Biochemist: The target is a peptidase C39 domain-containing protein from the Microgenomates group, possibly just one domain of it.

Its sequence is: MKEIAQMSALGCGVACTASILGMSYQEAEILFLDGRRKAKEIGFYCREIVEVLARAGLDYDYKLIEEIPGNLEFVSGDIVFLKKSEKYPNGHYLLREGWNRWMDPWYNFPNEDRKAGSIRDLPEEPIYIIYPVDTYRRNLRQKKN

The starting minibinder, 63 residues long, is: MISATEKDGSIYYYVEVPKSEAAATLAALRKLEAENPRLKVDENSDEPAMNDDYVDFLAEEKQ

Where does it sit?

Structural biologist: On a patch where target Ile42, Tyr45, Phe81 and Tyr128 offer nonpolar surface, and Lys38, Arg47 and Lys84 supply positive charge. The binder meets it with its strands and a loop spanning Asp46 to Asp52. All structures, and every shift in binding, are computed predictions that no measurement has confirmed.

Biochemist: What happens with E47P and D56N?

Structural biologist: Binder Glu47, in the loop, touches target Tyr45, Cys46 and Tyr62. Both it and the strand residue Asp56 form salt bridges with target Arg47. The modelled interaction gets stronger, making this the working design. Pro47 forms a backbone hydrogen bond with target Cys46 and rests against Tyr62 and Tyr128, while Asn56 keeps a contact with target Tyr45. Proline may stiffen the loop and suit these aromatic neighbours, though neither swap is tested alone.

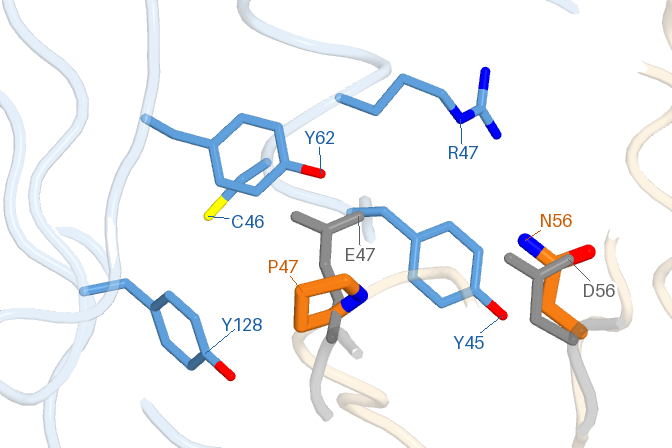
E47P and D56N near target Tyr45, Cys46, Arg47, Tyr62 and Tyr128, with old side chains gray, new ones orange and target residues blue. The close-ups each come from a single predicted structure, whose polar contacts are dashed; only those that persist from model to model count as bonds in the text.

Biochemist: And E16L?

Structural biologist: Glu16, on the binder's second strand, pairs with target Lys38, hydrogen-bonds to Tyr45 and touches Ile42. The modelled interaction gets far weaker, and the mutant has no reliable placement. Leucine can make neither polar contact, and in this setting apparently nothing compensates.

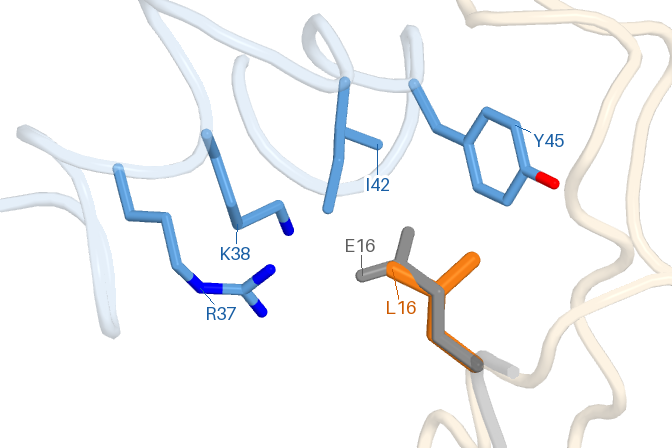
E16L beside target Lys38, Ile42 and Tyr45.

Biochemist: How about Y14D, E16Y, Y54L and V55F?

Structural biologist: All are strand positions. Binder Tyr14 lies against target Arg47, Glu16 pairs with target Lys38, Tyr54 covers target Ile42, and Val55 grazes target Tyr45. The result is a much weaker modelled interaction, with no trustworthy pose. Losing two tyrosine contacts and a salt bridge could be responsible.

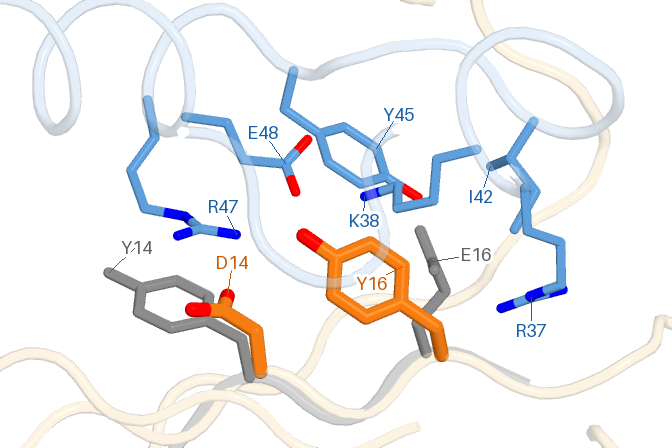
E16Y and Y14D laid onto the earlier design's pose, near target Lys38, Ile42, Tyr45 and Arg47.

Biochemist: What does V55L do alone?

Structural biologist: Binder Val55 only brushes target Tyr45. The modelled interaction weakens sharply, and the pose becomes uncertain. So slight a contact doesn't explain that; perhaps branching close to the backbone lets valine support the strand better.

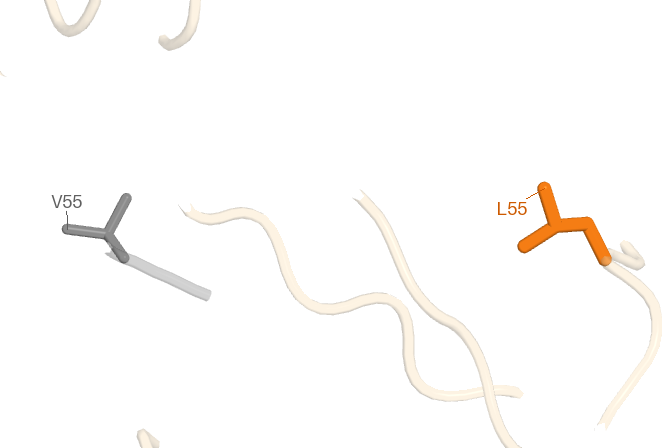
V55L laid onto the earlier design's pose, with no target residue close enough to draw.

Biochemist: What about Y14N, P47D and N51Y?

Structural biologist: Binder Tyr14 meets target Arg47, and Pro47 bonds to target Cys46. Asn51, also in the binder loop, hydrogen-bonds to the target backbone at Glu41 and Ile42. This mutant's modelled interaction is far weaker, without a dependable pose. The loop may lose both proline's rigidity and asparagine's compact anchor.

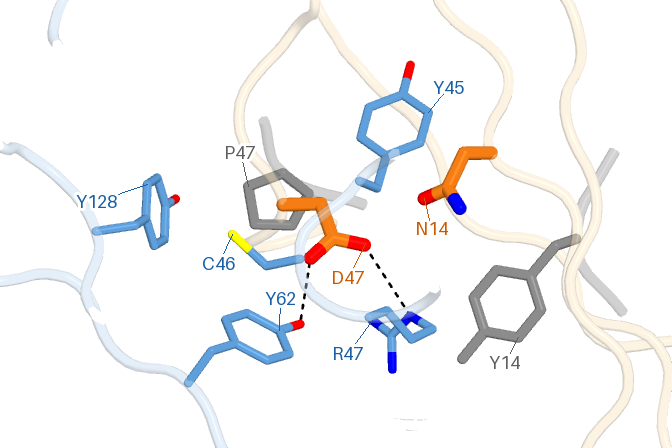
P47D and Y14N among target Cys46, Arg47, Tyr62 and Tyr128.

Biochemist: And E43D, D46E, P48Q and M50V together?

Structural biologist: Binder Glu43 has no lasting contact, while Asp46 pairs with target Arg47. Binder Pro48 and Met50 share target Phe81, with the methionine also reaching Gly43, Phe44, Asn90 and Tyr93. The modelled interaction gets much weaker. No clear pose emerges, but valine is probably too short for that pocket, and glutamine may fit the aromatic surface poorly.

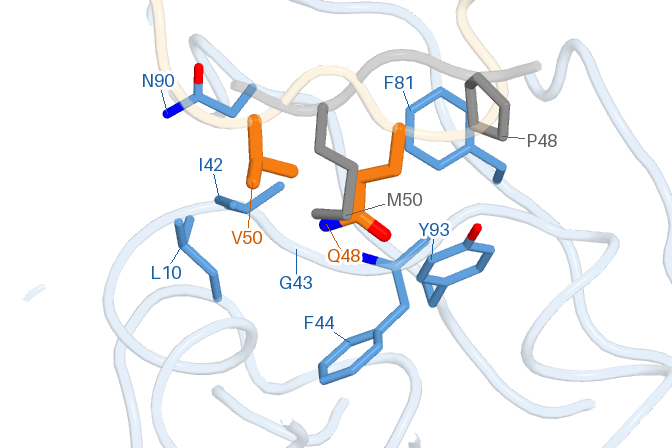
M50V and P48Q near target Phe44, Phe81, Asn90 and Tyr93.

Biochemist: What comes of D8N?

Structural biologist: Asp8 sits in a binder loop with no persistent target contact. The modelled interaction strengthens, and Asn8 joins the working design. It has no steady partner either, but binder Pro48 now reaches target Tyr93, and Met50 trades packing against target Asn90 for a backbone hydrogen bond. Any effect is presumably indirect, and the contacts don't reveal how it arises.

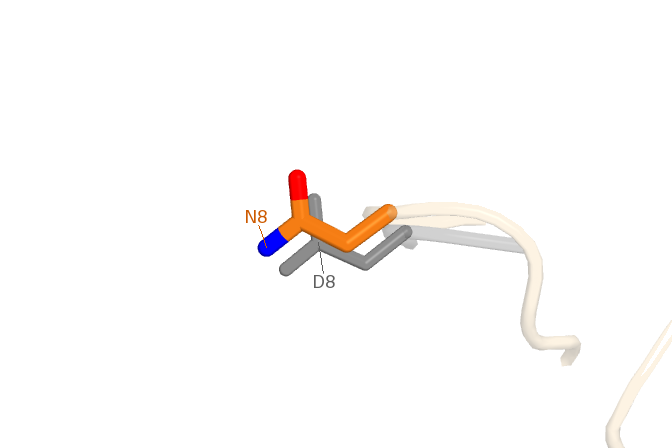
D8N, with no target residue close enough to draw.

Biochemist: How do M1S, S45V, P47I and Y54F fare?

Structural biologist: Binder Met1, on the first strand, touches target Leu33 and Asp34, and binder Ser45 has no regular partner. Pro47 rests on target Tyr62 and Tyr128, and Tyr54 on target Ile42. The modelled interaction is far weaker, and the placement unreliable. A looser loop without proline is one possible cause among several.

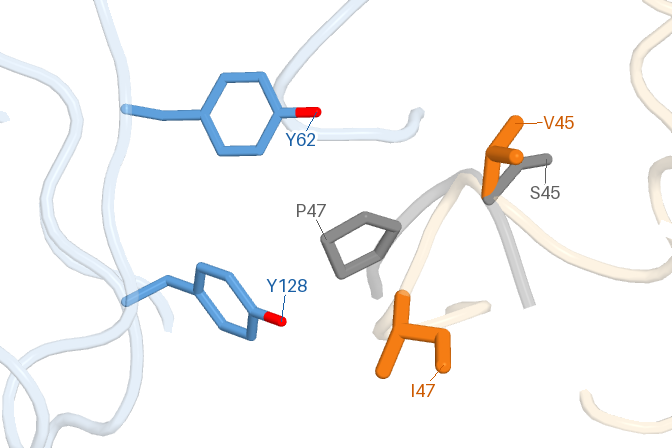
P47I and S45V with target Tyr62 and Tyr128.

Biochemist: And N56M?

Structural biologist: Asn56, on the binder's fourth strand, lies against target Tyr45. The swap leaves the modelled interaction much weaker. Methionine keeps that contact and binder Ala49 gains one with the same tyrosine, but binder Glu16 loses its hold there, and Pro47 loses its bond to target Cys46. The longer side chain may unsettle its present neighbours.

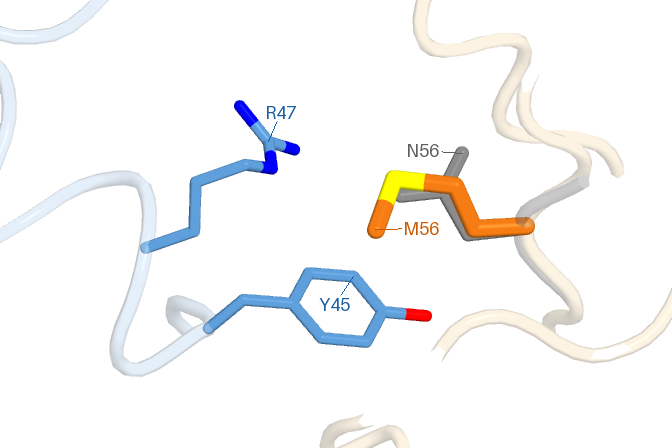
N56M beside target Tyr45 and Arg47.

Biochemist: What about K7R, E16L, D46L and N56M?

Structural biologist: Binder Lys7, on the first strand, has no steady contact. Glu16 and Asp46 form salt bridges to target Lys38 and Arg47 respectively, and both, like Asn56, touch target Tyr45. The modelled interaction gets stronger, so all four enter the working design.

Arg7 pairs with target Glu51 and touches Ala54, despite the nearby positive charge of target Arg47. Leu16 meets target Ile42, while Leu46 and Met56 lie against target Tyr45. Binder Thr5 and Tyr14 gain hydrogen bonds to target Arg55 and Arg47, although Pro47 lets go of target Cys46 and Tyr62. Two swaps that were costly alone are thus accepted here, possibly because the nonpolar side chains work as a patch while arginine adds a new anchor.

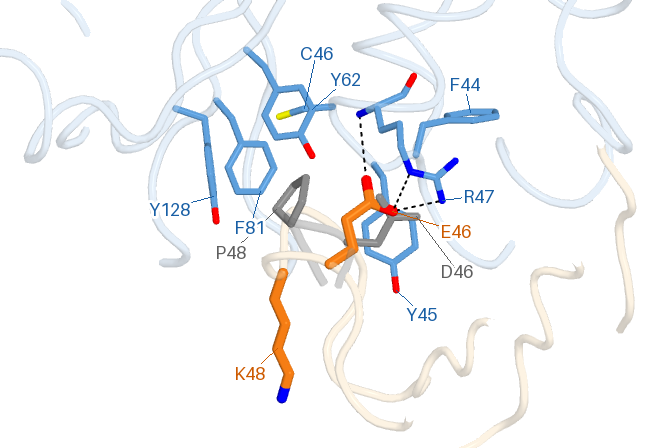
Biochemist: Before those four swaps, in the design ending with D8N, what do S3Q, Y14Q, D46E and P48K do?

Structural biologist: That mutant comes just before the K7R one, so its comparison is the earlier working design. Binder Ser3 skims target Leu33, Tyr14 and Asp46 engage target Arg47, and Pro48 nestles among target aromatic rings. The modelled interaction gets far weaker, with no convincing pose. Lysine's charge probably suits that aromatic surface poorly, though it isn't tested alone.

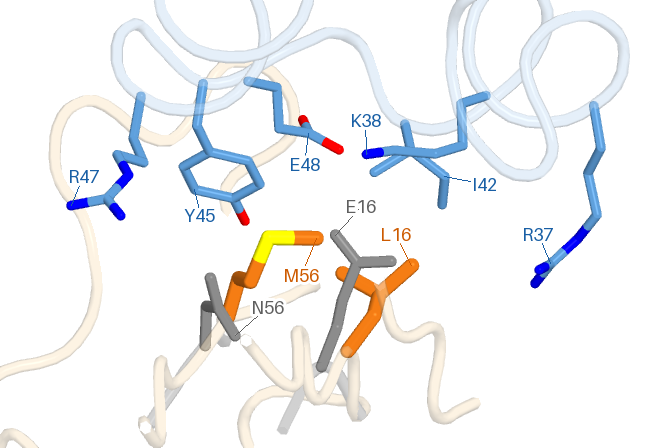
E16L and N56M near target Lys38, Ile42, Tyr45 and Glu48.

Biochemist: From the working design with Arg7, what follows from S3E, L16I, M50R and L58H?

Structural biologist: Binder Ser3 touches target Leu33, Leu16 meets target Ile42, and Leu58 grazes target Arg47. Met50 fills the pocket by target Leu10, Phe81 and Tyr93. The modelled interaction weakens greatly, leaving no credible pose. Burying arginine's charge in that largely nonpolar pocket is a plausible cause.

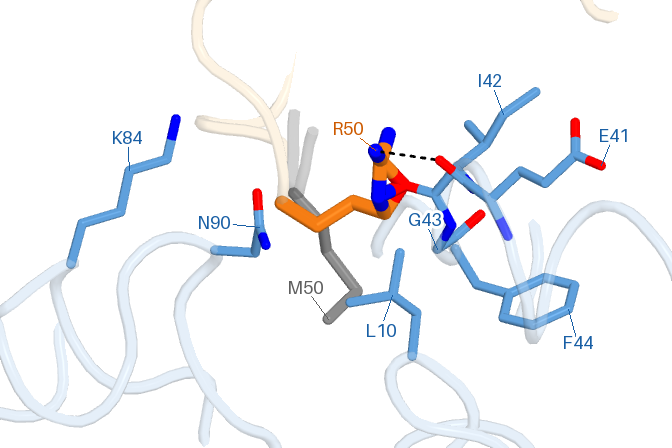
M50R near target Leu10, Phe44, Lys84 and Asn90.

Biochemist: And P47I with D52Q?

Structural biologist: In the binder loop, Pro47 touches target Tyr128, and Asp52 forms a salt bridge with target Lys84. A far weaker modelled interaction results, with uncertain placement. Freeing one end of the loop while removing the charge pair at the other may explain it.

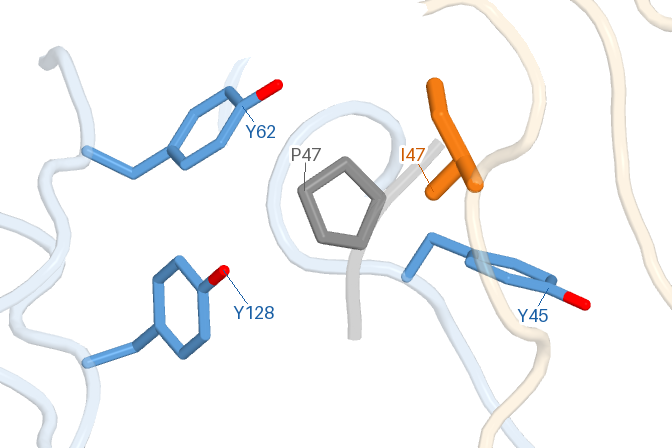
P47I laid onto the earlier design's pose, near target Tyr45, Tyr62 and Tyr128.

Biochemist: How about Y12Q, L46E, V55F and M56H?

Structural biologist: Binder Tyr12 and Val55 hardly reach the target, whereas Leu46 and Met56 both cover target Tyr45. The modelled interaction becomes much weaker, and no pose is reliable. Polar replacements could spoil that patch, and losing Val55 has already proved costly in the predictions.

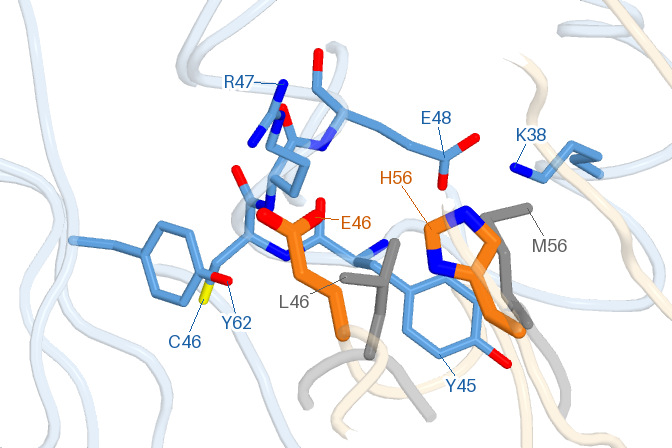
L46E and M56H laid onto the earlier design's pose, near target Tyr45, Arg47 and Glu48.

Biochemist: What do L16F, M50Q and Y54W give?

Structural biologist: Binder Leu16 and Tyr54 rest on target Ile42, and Met50 occupies its pocket. The modelled interaction gets far weaker. Phe16 shifts to target Lys38, Tyr45 and Glu48, and Trp54 stays on target Ile42. Gln50 hydrogen-bonds to the target backbone at Phe44 and Asn90 but misses Leu10, and binder Thr5 loses target Arg55. The new bonds may not repay the cost of burying a polar amide, though the larger rings could also contribute.

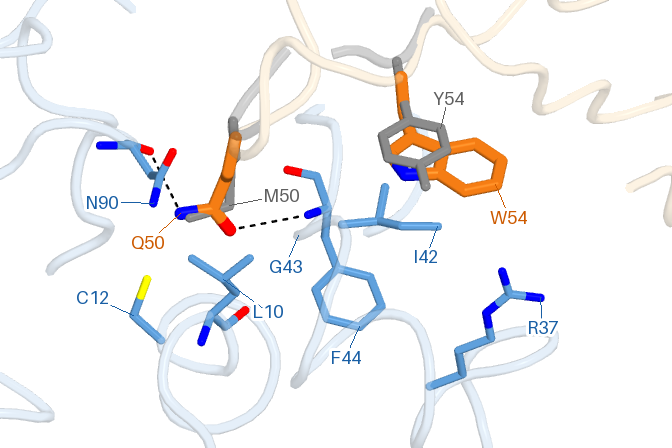
M50Q and Y54W near target Leu10, Ile42, Phe44 and Asn90.

Biochemist: And E6Q, P47W and A49E?

Structural biologist: Binder Glu6 brushes target Arg55, and Pro47 lies on target Tyr128. Ala49 touches target Tyr45 and bonds through its backbone to target Lys84. Here the modelled interaction is much weaker, and the pose unresolved. Two bulkier residues may distort this closely fitted loop.

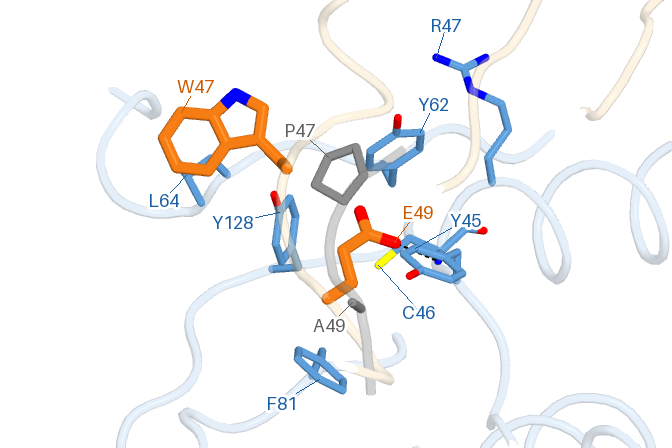
A49E and P47W among target Tyr45, Tyr62, Phe81 and Tyr128.

Biochemist: What happens with L46E, P48Q and M50A?

Structural biologist: Binder Leu46 covers target Tyr45 and Arg47, Pro48 meets target Cys46, Phe81 and Tyr128, and Met50 sits in its pocket. The modelled interaction weakens steeply, without a dependable pose. These swaps probably strip away much of the loop's nonpolar contact.

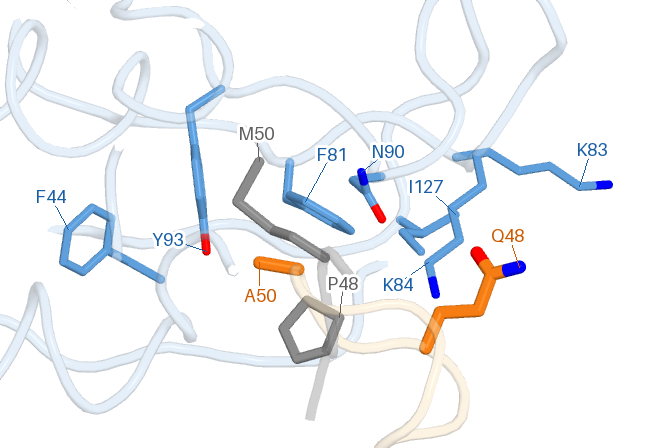
M50A and P48Q near target Phe44, Phe81, Lys84 and Tyr93.

Biochemist: How about S20E, L32A and S45P?

Structural biologist: Ser20 and Leu32 lie in the binder's helix and Ser45 in its loop, none in steady contact with the target. The modelled interaction gets stronger, and all three are kept. The new residues have no steady contacts either, but Pro47 regains target Cys46 and Tyr62, and binder Pro48 replaces Ala49 against target Tyr45. Pro45 might preshape the loop, although the helix swaps could matter too.

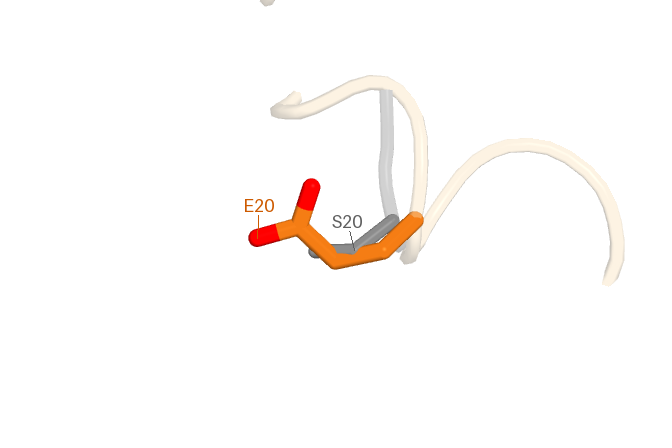
S20E, with no target residue close enough to draw.

Biochemist: Which design is best overall?

Structural biologist: That one, whose modelled interaction is far stronger than the starting design's, with a confidently predicted interface. It carries K7R, D8N, E16L, S20E, L32A, S45P, D46L, E47P and D56M.

Its sequence is: MISATERNGSIYYYVLVPKEEAAATLAALRKAEAENPRLKVDENPLPPAMNDDYVMFLAEEKQ

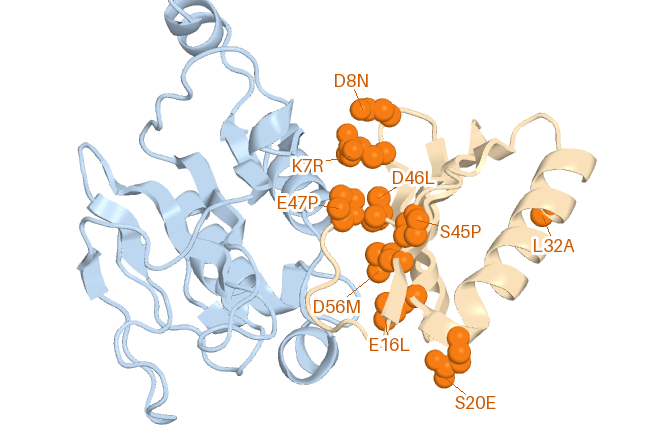
The whole final complex, with the target pale blue, the binder pale orange and side chains that differ from the start as orange spheres.

Biochemist: So what does this target want from a binder?

Structural biologist: The predictions favor a proline-rich loop, with Pro47 and Pro48 against the target's aromatic rings and a long, nonpolar Met50 beside target Leu10, Phe44, Phe81 and Tyr93. Binder Asn51 supplies hydrogen bonds to the target backbone, and Asp52 a negative charge for target Lys84.

They also favor covering target Ile42 and Tyr45 with binder Leu16, Leu46, Tyr54 and Met56, while binder Thr5, Arg7 and Tyr14 make polar contacts with the target helix bearing Arg47, Glu51 and Arg55. Context matters, since Leu16 and Met56 are accepted in combination but disfavored singly.

The predictions argue against replacing binder Val55 and, from combined swaps only, against removing Tyr14, Pro47 or Pro48, or putting a short, polar or charged side chain at position 50.